Redesigning an antibody against a bacterial transcriptional regulator

The target, a bacterial transcriptional regulator: MTGSAVSKRIGKRIRQIRGGKSISQEDLAGDAGLNRAYVGYIERGERNPSTETLARIAKALKVPLQKLFE

The starting antibody Fv, numbered sequentially along each chain: VH: EVKLVESGGGLVAPGGSLKLSCAASGFTFSTYQMSWVRQTPEKRLEWVAYIARNSDDIYYPDTVKGRFTISRDNAKNTLYLQMSSLKSEDTAIYYCIRYKNHFDYWGQGTTLTVSS VL: DVLMTQTPLSLPVSLGDQASISCRSSQTLEDDDGKIRLEWYLQKPGQSPKLLIYRASNRYSGVPDRFSGSGSGTDFTLKISRVEAEDLGVYYCFQILEYPFTFGGGTKLEIK

Backbone model:
């Protein structure tokens, strides 16, 4: 599965928020209950995650879900 | 004490089906990602299935994709592997493994033999 | 797929010797944060594998300090400073950088 422009934008936003909070990819994955490899694919726009997956990521980042779409 | 106990292995003819179970205890199962890894008679290890804690991310390598289905029941603390269209190369010891940032506990294994 | 190659296939030792086991990957194992996604396992006779080292160099809880892991890029080493009888078995390296996660072929540590 290749990423779309929307998937790439969401992934970039996740990485920006995570970086701003000094959270490693591994720690984000652990808090969200996901594999680090999968979080890497999401951040690079290589996977199109479900809304449930995005909600778990937003919760782990301690931001509202809509923040991931900005 | 962490325990992962696999069951359901046995002898199956080629083309057959079998379902493995893994009973978890001694830790909070619902917070761990889970995998199945198999060990062939030649002692090679192969990762064959992965499932996230809420079942919202699942992965299979091509060698088993379409034939194996991983699932979990967090209320019963149980991991499953449904196998179909079995081949002789599926003969192996199947291990249930937990993951949180690294794969830190393996069960004792259950043996599948696929033989005509 | 990431190919993992272990050498040697068999490593005969005397108790008290230093042992060194090599693992080579077909691509770098560094993730997006620069962490190395390599694990080492020991499978003692009749047992399931047990985790020894994660992220190439970190000893898992309860693993004696005679075990050490090192390496970067595509070349990784597990060292045992003084082999004890309980260290005998088959050692595996395992990459968890990319799906499908893949193992090395194993190195059997055995008495001369």
């Amino acid at each position: 599965m290749t990423g779309s422009a929307v998937s790439k934008r969401i992934g970039k936003r996740i990485r920006q928020i995570r970086g701003g909070k000094s959270i490693s990819q591994e720690d984000l994955a652990g808090d969200a209950g996901l594999n680090r490899a999968y979080v890497g694919y999401i951040e690079r726009g290589e996977r199109n995650p479900s809304t449930e997956t995005l909600a778990r990521i937003a919760k782990a980042l301690k931001v509202p879900l809509q923040k991931l779409f900005e | 004490e962490v325990k992962l106990v696999e069951s359901g292995g046995g002898l199956v003819a080629p083309g057959g089906s079998l379902k493995l179970s893994c009973a978890a205890s001694g830790f909070t199962f619902s917070t761990y990602q889970m995998s199945w890894v198999r060990q062939t008679p030649e002692k090679r290890l192969e990762w064959v299935a992965y499932i996230a804690r809420n079942s919202d991310d699942i992965y299979y390598p091509d060698t088993v994709k379409g034939r194996f289905t991983i699932s979990r029941d967090n209320a019963k603390n149980t991991l499953y592997l449904q196998m179909s269209s079995l081949k002789s190369e599926d003969t192996a010891i199947y291990y249930c493994i937990r993951y949180k940032n690294h794969f830190d506990y393996w069960g004792q294994g259950t043996t599948l033999t696929v033989s005509s | 797929d990431v190919l993992m190659t272990q050498t040697p296939l068999s490593l005969p030792v005397s108790l008290g010797d230093q042992a060194s086991i090599s693992c080579r990957s077909s691509q770098t194992l560094e993730d997006d944060d620069g962490k190395i996604r390599l694990e080492w396992y020991l499978q003692k006779p009749g047992q399931s594998p047990k985790l020894l080292i994660y992220r190439a160099s970190n000893r898992y809880s309860g693993v004696p300090d005679r075990f050490s892991g090192s390496g970067s890029g595509t070349d990784f080493t597990l060292k045992i400073s003084r082999v004890e009888a309980e260290d005998l078995g088959v050692y595996y390296c395992f990459q968890i950088l990319e799906y499908p996660f893949t193992f090395g072929g194993g190195t059997k540590l055995e008495i001369k």

All structures and binding outcomes here came from computer prediction, not measurement.

The first variant, VL D31I, was predicted to be very harmful. The CDR-L1 aspartate had lain against target R36 and formed a salt bridge with it, which isoleucine cannot do. The variant could not be placed reliably on the target, so blaming the lost charge pair is an inference.

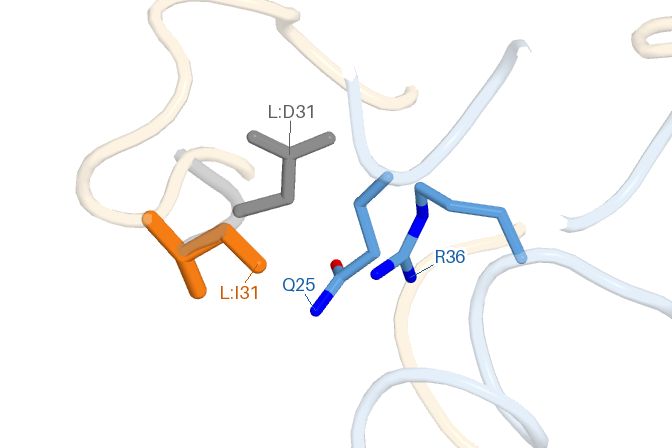
VL D31I overlaid on the earlier pose near target Q25 and R36, with the old side chain gray, the new one orange and target residues blue. Throughout, dashed lines are the polar contacts of just the one model drawn; the description keeps to bonds found in a majority of the models.

With VL R37L and VL F101W together, predicted affinity was far lower, and the binding mode was again uncertain. VL R37 had paired with target E26, while VL F101 in CDR-L3 had rested against target N35 and A37. Leucine gives up the charge and tryptophan needs more room, so either could have been responsible.

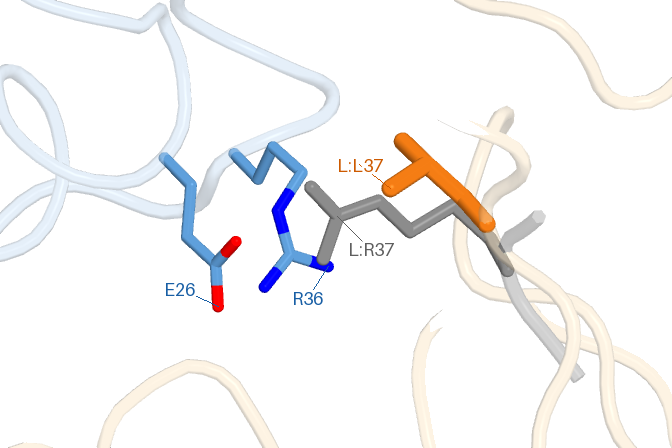
VL R37L with target E26 and R36.

VH N54Y, in CDR-H2, greatly improved predicted binding. Like the asparagine, the tyrosine lay against target R56, but an aromatic ring offers arginine a broader surface and possibly a cation-pi interaction. Next door, VH R53 gained a backbone hydrogen bond with target G33 and no longer sat near the like charge of target R56. This variant became the running best.

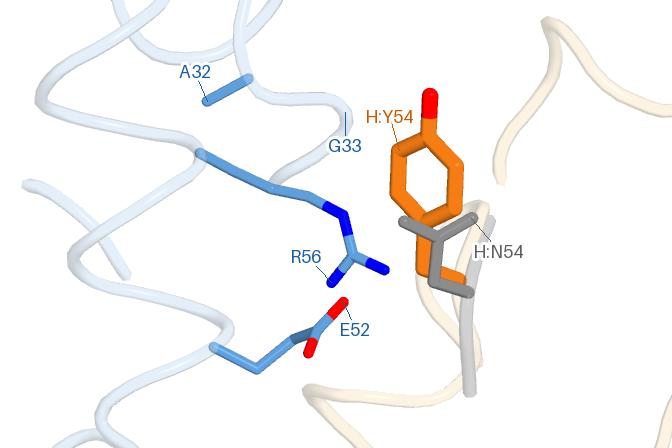
VH N54Y with target A32, G33, E52 and R56.

Adding VH Q33E and VH R53T made the modelled interaction stronger still. In CDR-H1, the glutamine had hydrogen-bonded to the backbone of target L34 and N35; the glutamate let go of L34 and engaged both the backbone and side chain of N35. The threonine kept the arginine's contacts with target G33 and added a hydrogen bond to its backbone, suggesting that a short hydroxyl side chain suited this loop. Both substitutions were carried forward, though their contributions could not be separated.

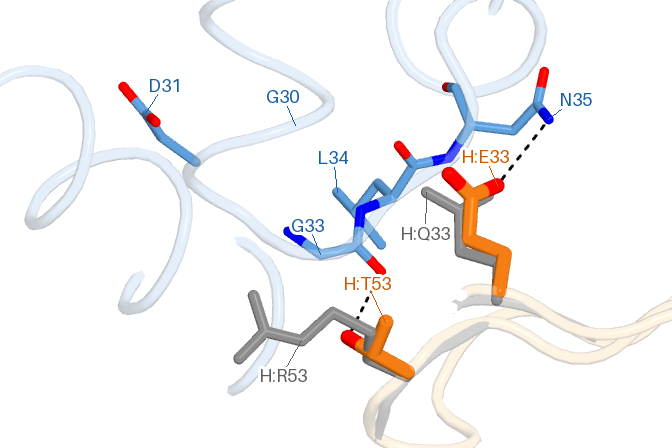
VH Q33E and VH R53T with target G30, D31, G33, L34 and N35.

The CDR-L3 pair VL L97F and VL E98Y ranked far worse and yielded no dependable model of the complex. The backbone of VL L97 had hydrogen-bonded to target R36, and VL E98 to target Y41. Adjacent rings may have crowded the loop, or the glutamate's hydrogen bond may have been missed.

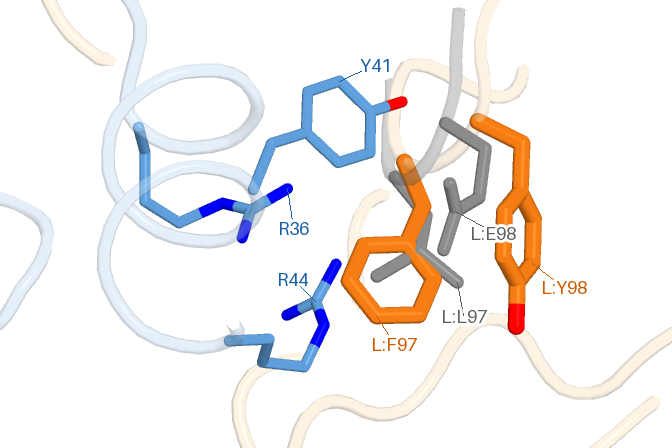
VL L97F and VL E98Y overlaid on the earlier pose near target R36, Y41 and R44.

Predicted binding was sharply reduced by VH Y54G with VL Y99A. The glycine hardly reached target R56. The alanine kept a backbone hydrogen bond to target Y41 but lost the ring's contact with target N35, A37 and Y41. Stripping aromatic surface from both sites was the likely cost.

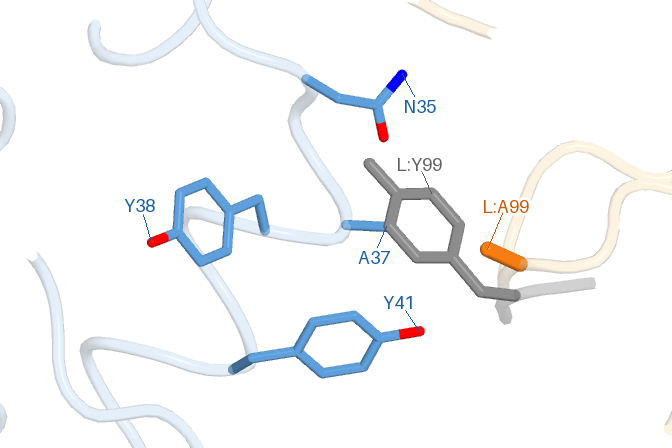
VL Y99A with target N35, A37, Y38 and Y41.

VH T53N combined with VL I96Y also ranked much worse. The asparagine stayed against target G33 but lacked the threonine's extra hydrogen bond. The tyrosine gained a backbone hydrogen bond to target R36, which the isoleucine had only grazed, while VL D33 lost its salt bridge with target R18. The bulky ring may have disturbed the light-chain loops, but neither substitution was tested alone.

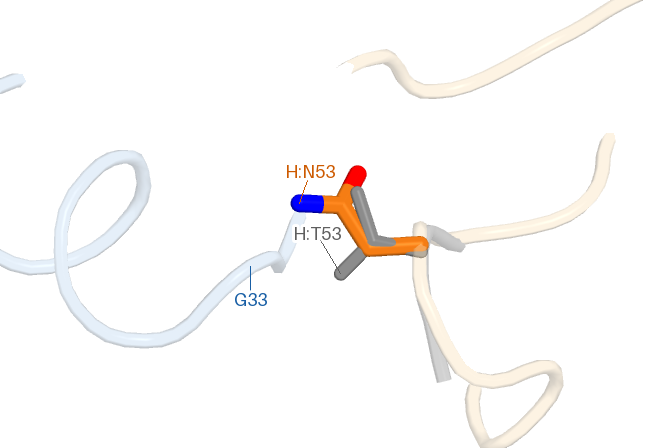
VH T53N with target G33.

For VL R37H with VL Y99S, predicted affinity was lower. Histidine hydrogen-bonded to target R36, removing a close pairing of positive charges but sacrificing the salt bridge with target E26. Serine reached target Y38 and kept hold of Y41, yet left N35 and A37, and VH E33 lost target N35 too. The new polar contacts apparently did not make up for those losses.

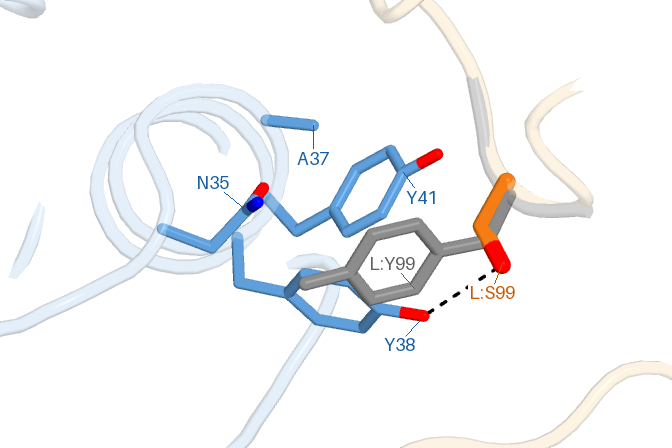
VL Y99S with target N35, A37, Y38 and Y41.

Restoring two starting residues through VH T53R and VH Y54N left the modelled interaction far weaker. The arginine still touched target G33 but made no hydrogen bond to it, and the asparagine scarcely met target R56. Hydrogen bonds from VH Y50 to target N35 and from VH D56 to target T53 also disappeared, suggesting that CDR-H2 had loosened as a whole.

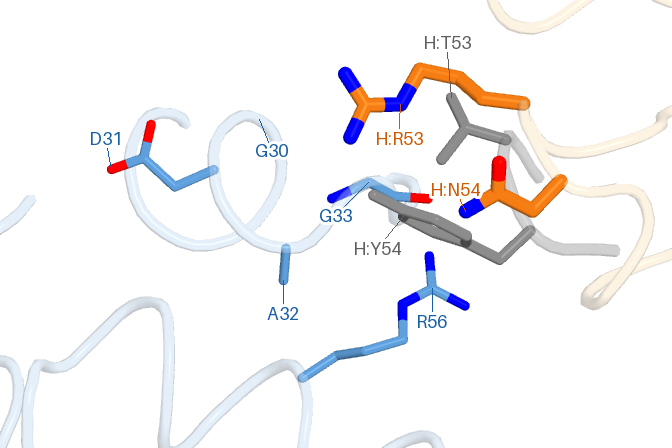
VH T53R and VH Y54N with target G30, D31, A32, G33 and R56.

VH E33Q together with VL I96K was predicted to be helpful, and became the running best. The restored glutamine lay along target G33 and L34 and again bonded to the backbone of L34 and N35. The lysine made a backbone hydrogen bond to target R36, though VL K35 lost a salt bridge with target E26. Tyrosine at VL 96 had made the same backbone bond in a poorly ranked variant, so that bond did not guarantee a gain, and the credit here remained with the pair.

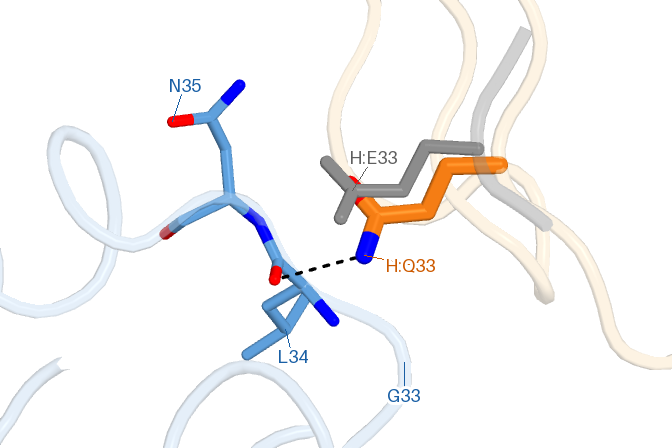
VH E33Q with target G33, L34 and N35.

VH A52S left predicted binding essentially unchanged. Alanine and serine both only brushed target G33 and L34, so the hydroxyl seemed to add little. A new backbone hydrogen bond from VL D32 to target R15 brought no evident benefit, and the running best stayed as it was.

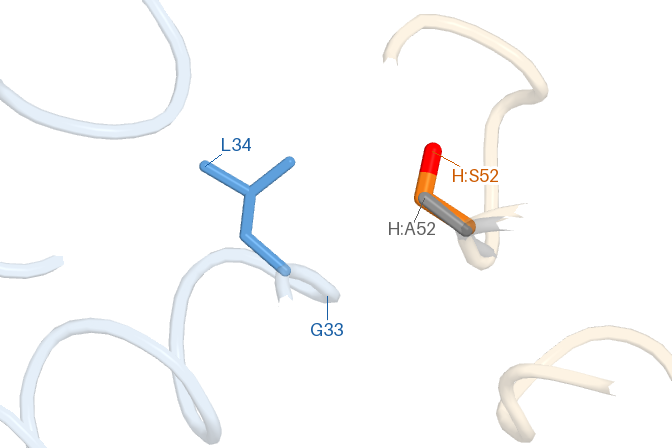
VH A52S with target G33 and L34.

Pairing VH A52S with VH N101H was predicted to be harmless but no improvement. The serine remained on the fringe, and in CDR-H3 the histidine leaned against target E26 much as the asparagine had.

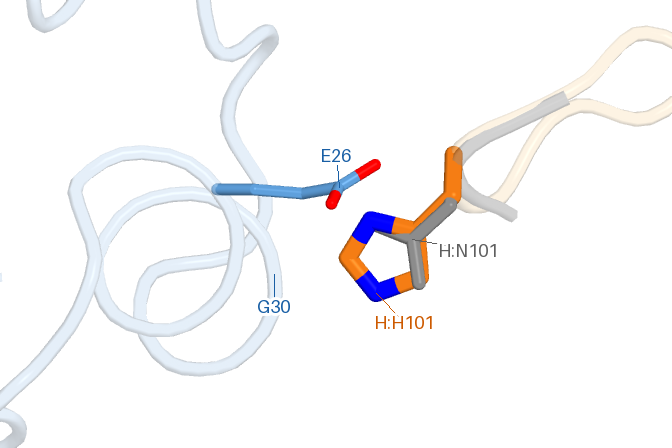
VH N101H with target E26 and G30.

On its own, VH N101H ranked about level with the running best. Histidine kept the contact with target E26 without forming a salt bridge, consistent with a side chain that is mostly uncharged at neutral pH.

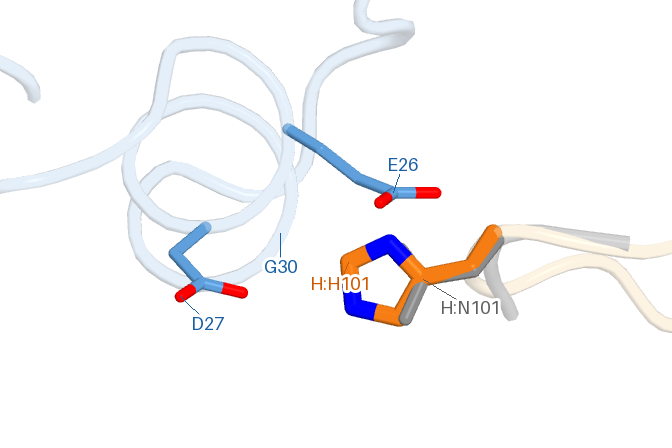
VH N101H with target E26, D27 and G30.

When VH N101H was joined by VL K35R, predicted affinity held steady. The histidine now only skimmed target E26. Where the lysine had no lasting contact, the arginine formed a salt bridge with target E26, but VL R55 in CDR-L2 lost its own. The glutamate seemed simply to have traded partners.

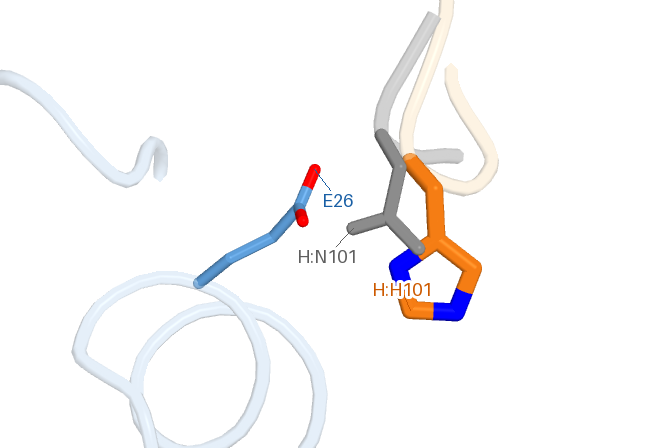
VH N101H with target E26.

VL E30K with VL K35R made the modelled interaction neither clearly stronger nor weaker. The new arginine again took over target E26 from VL R55, and VL 30 had no persistent target contact with either charge.

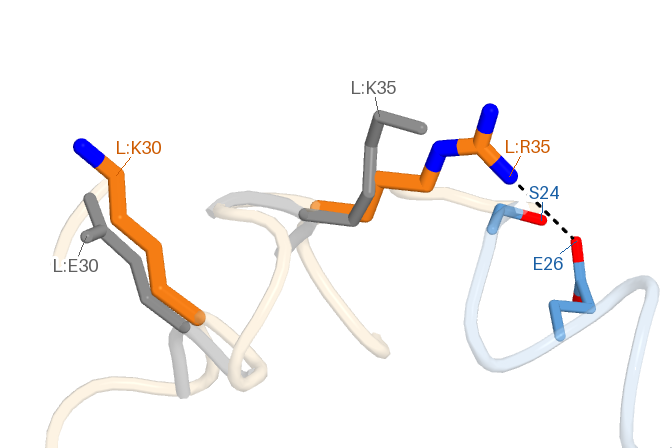
VL K35R and VL E30K with target S24 and E26.

VL E30K alone left predicted binding about the same. Neither residue engaged the target consistently, which probably explains why reversing the charge mattered so little.

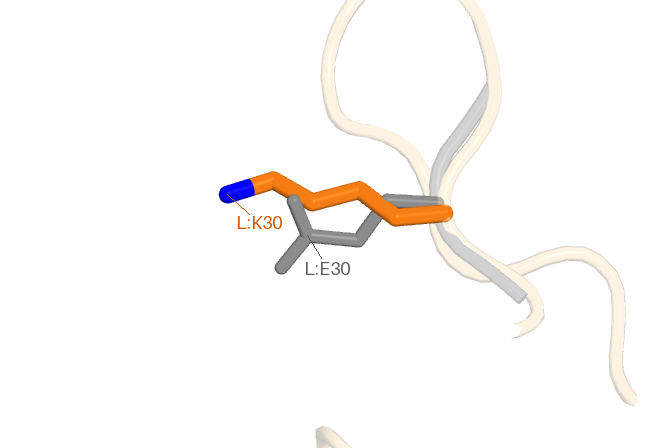
VL E30K, with no target residue near enough to be drawn.

The best design overall was therefore the variant made by VH E33Q and VL I96K. It differed from the start by VH R53T, VH N54Y and VL I96K, ranked far better, and had a confidently predicted interface.

Its sequence was: VH: EVKLVESGGGLVAPGGSLKLSCAASGFTFSTYQMSWVRQTPEKRLEWVAYIATYSDDIYYPDTVKGRFTISRDNAKNTLYLQMSSLKSEDTAIYYCIRYKNHFDYWGQGTTLTVSS VL: DVLMTQTPLSLPVSLGDQASISCRSSQTLEDDDGKIRLEWYLQKPGQSPKLLIYRASNRYSGVPDRFSGSGSGTDFTLKISRVEAEDLGVYYCFQKLEYPFTFGGGTKLEIK

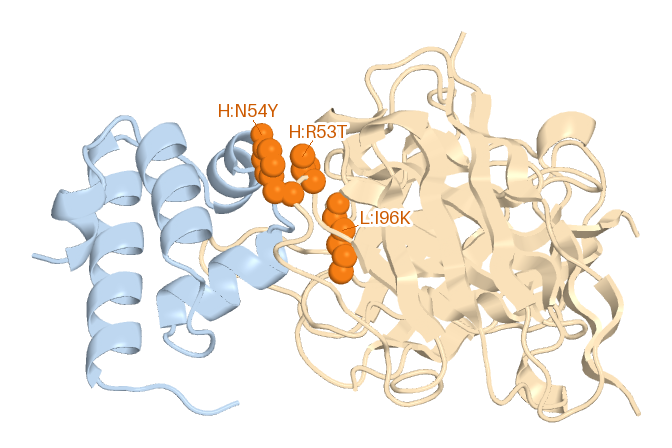
The final complex, with the target pale blue, the binder pale orange and side chains that differ from the start as orange spheres.

On the heavy chain, the predictions favored an aromatic ring at VH 54 against target R56, the clearest gain from a single substitution. They also favored short polar threonine at VH 53 beside target G33, though it was only tested alongside other changes. VH Q33 and VH Y50 supplied hydrogen bonds to the target backbone around L34 and N35, and VH D56 paired with target R56.

On the light chain, the predictions favored complementary charges: aspartates at VL 31, 32 and 33 facing target R36, R44 and R18, and arginines at VL 37 and 55 facing target E26. In CDR-L3, the preferred arrangement had VL K96 and L97 bonding through their backbones to target R36, VL E98 bonding to target Y41, and the rings of VL Y99 and F101 covering target N35 and A37.

The predictions argued against a hydrophobic replacement for VL D31 and, from paired substitutions only, against removing VL R37, shrinking either key tyrosine, or adding bulkier rings to CDR-L3. The changes tried at VH 52, VH 101, VL 30 and VL 35 offered no predicted advantage.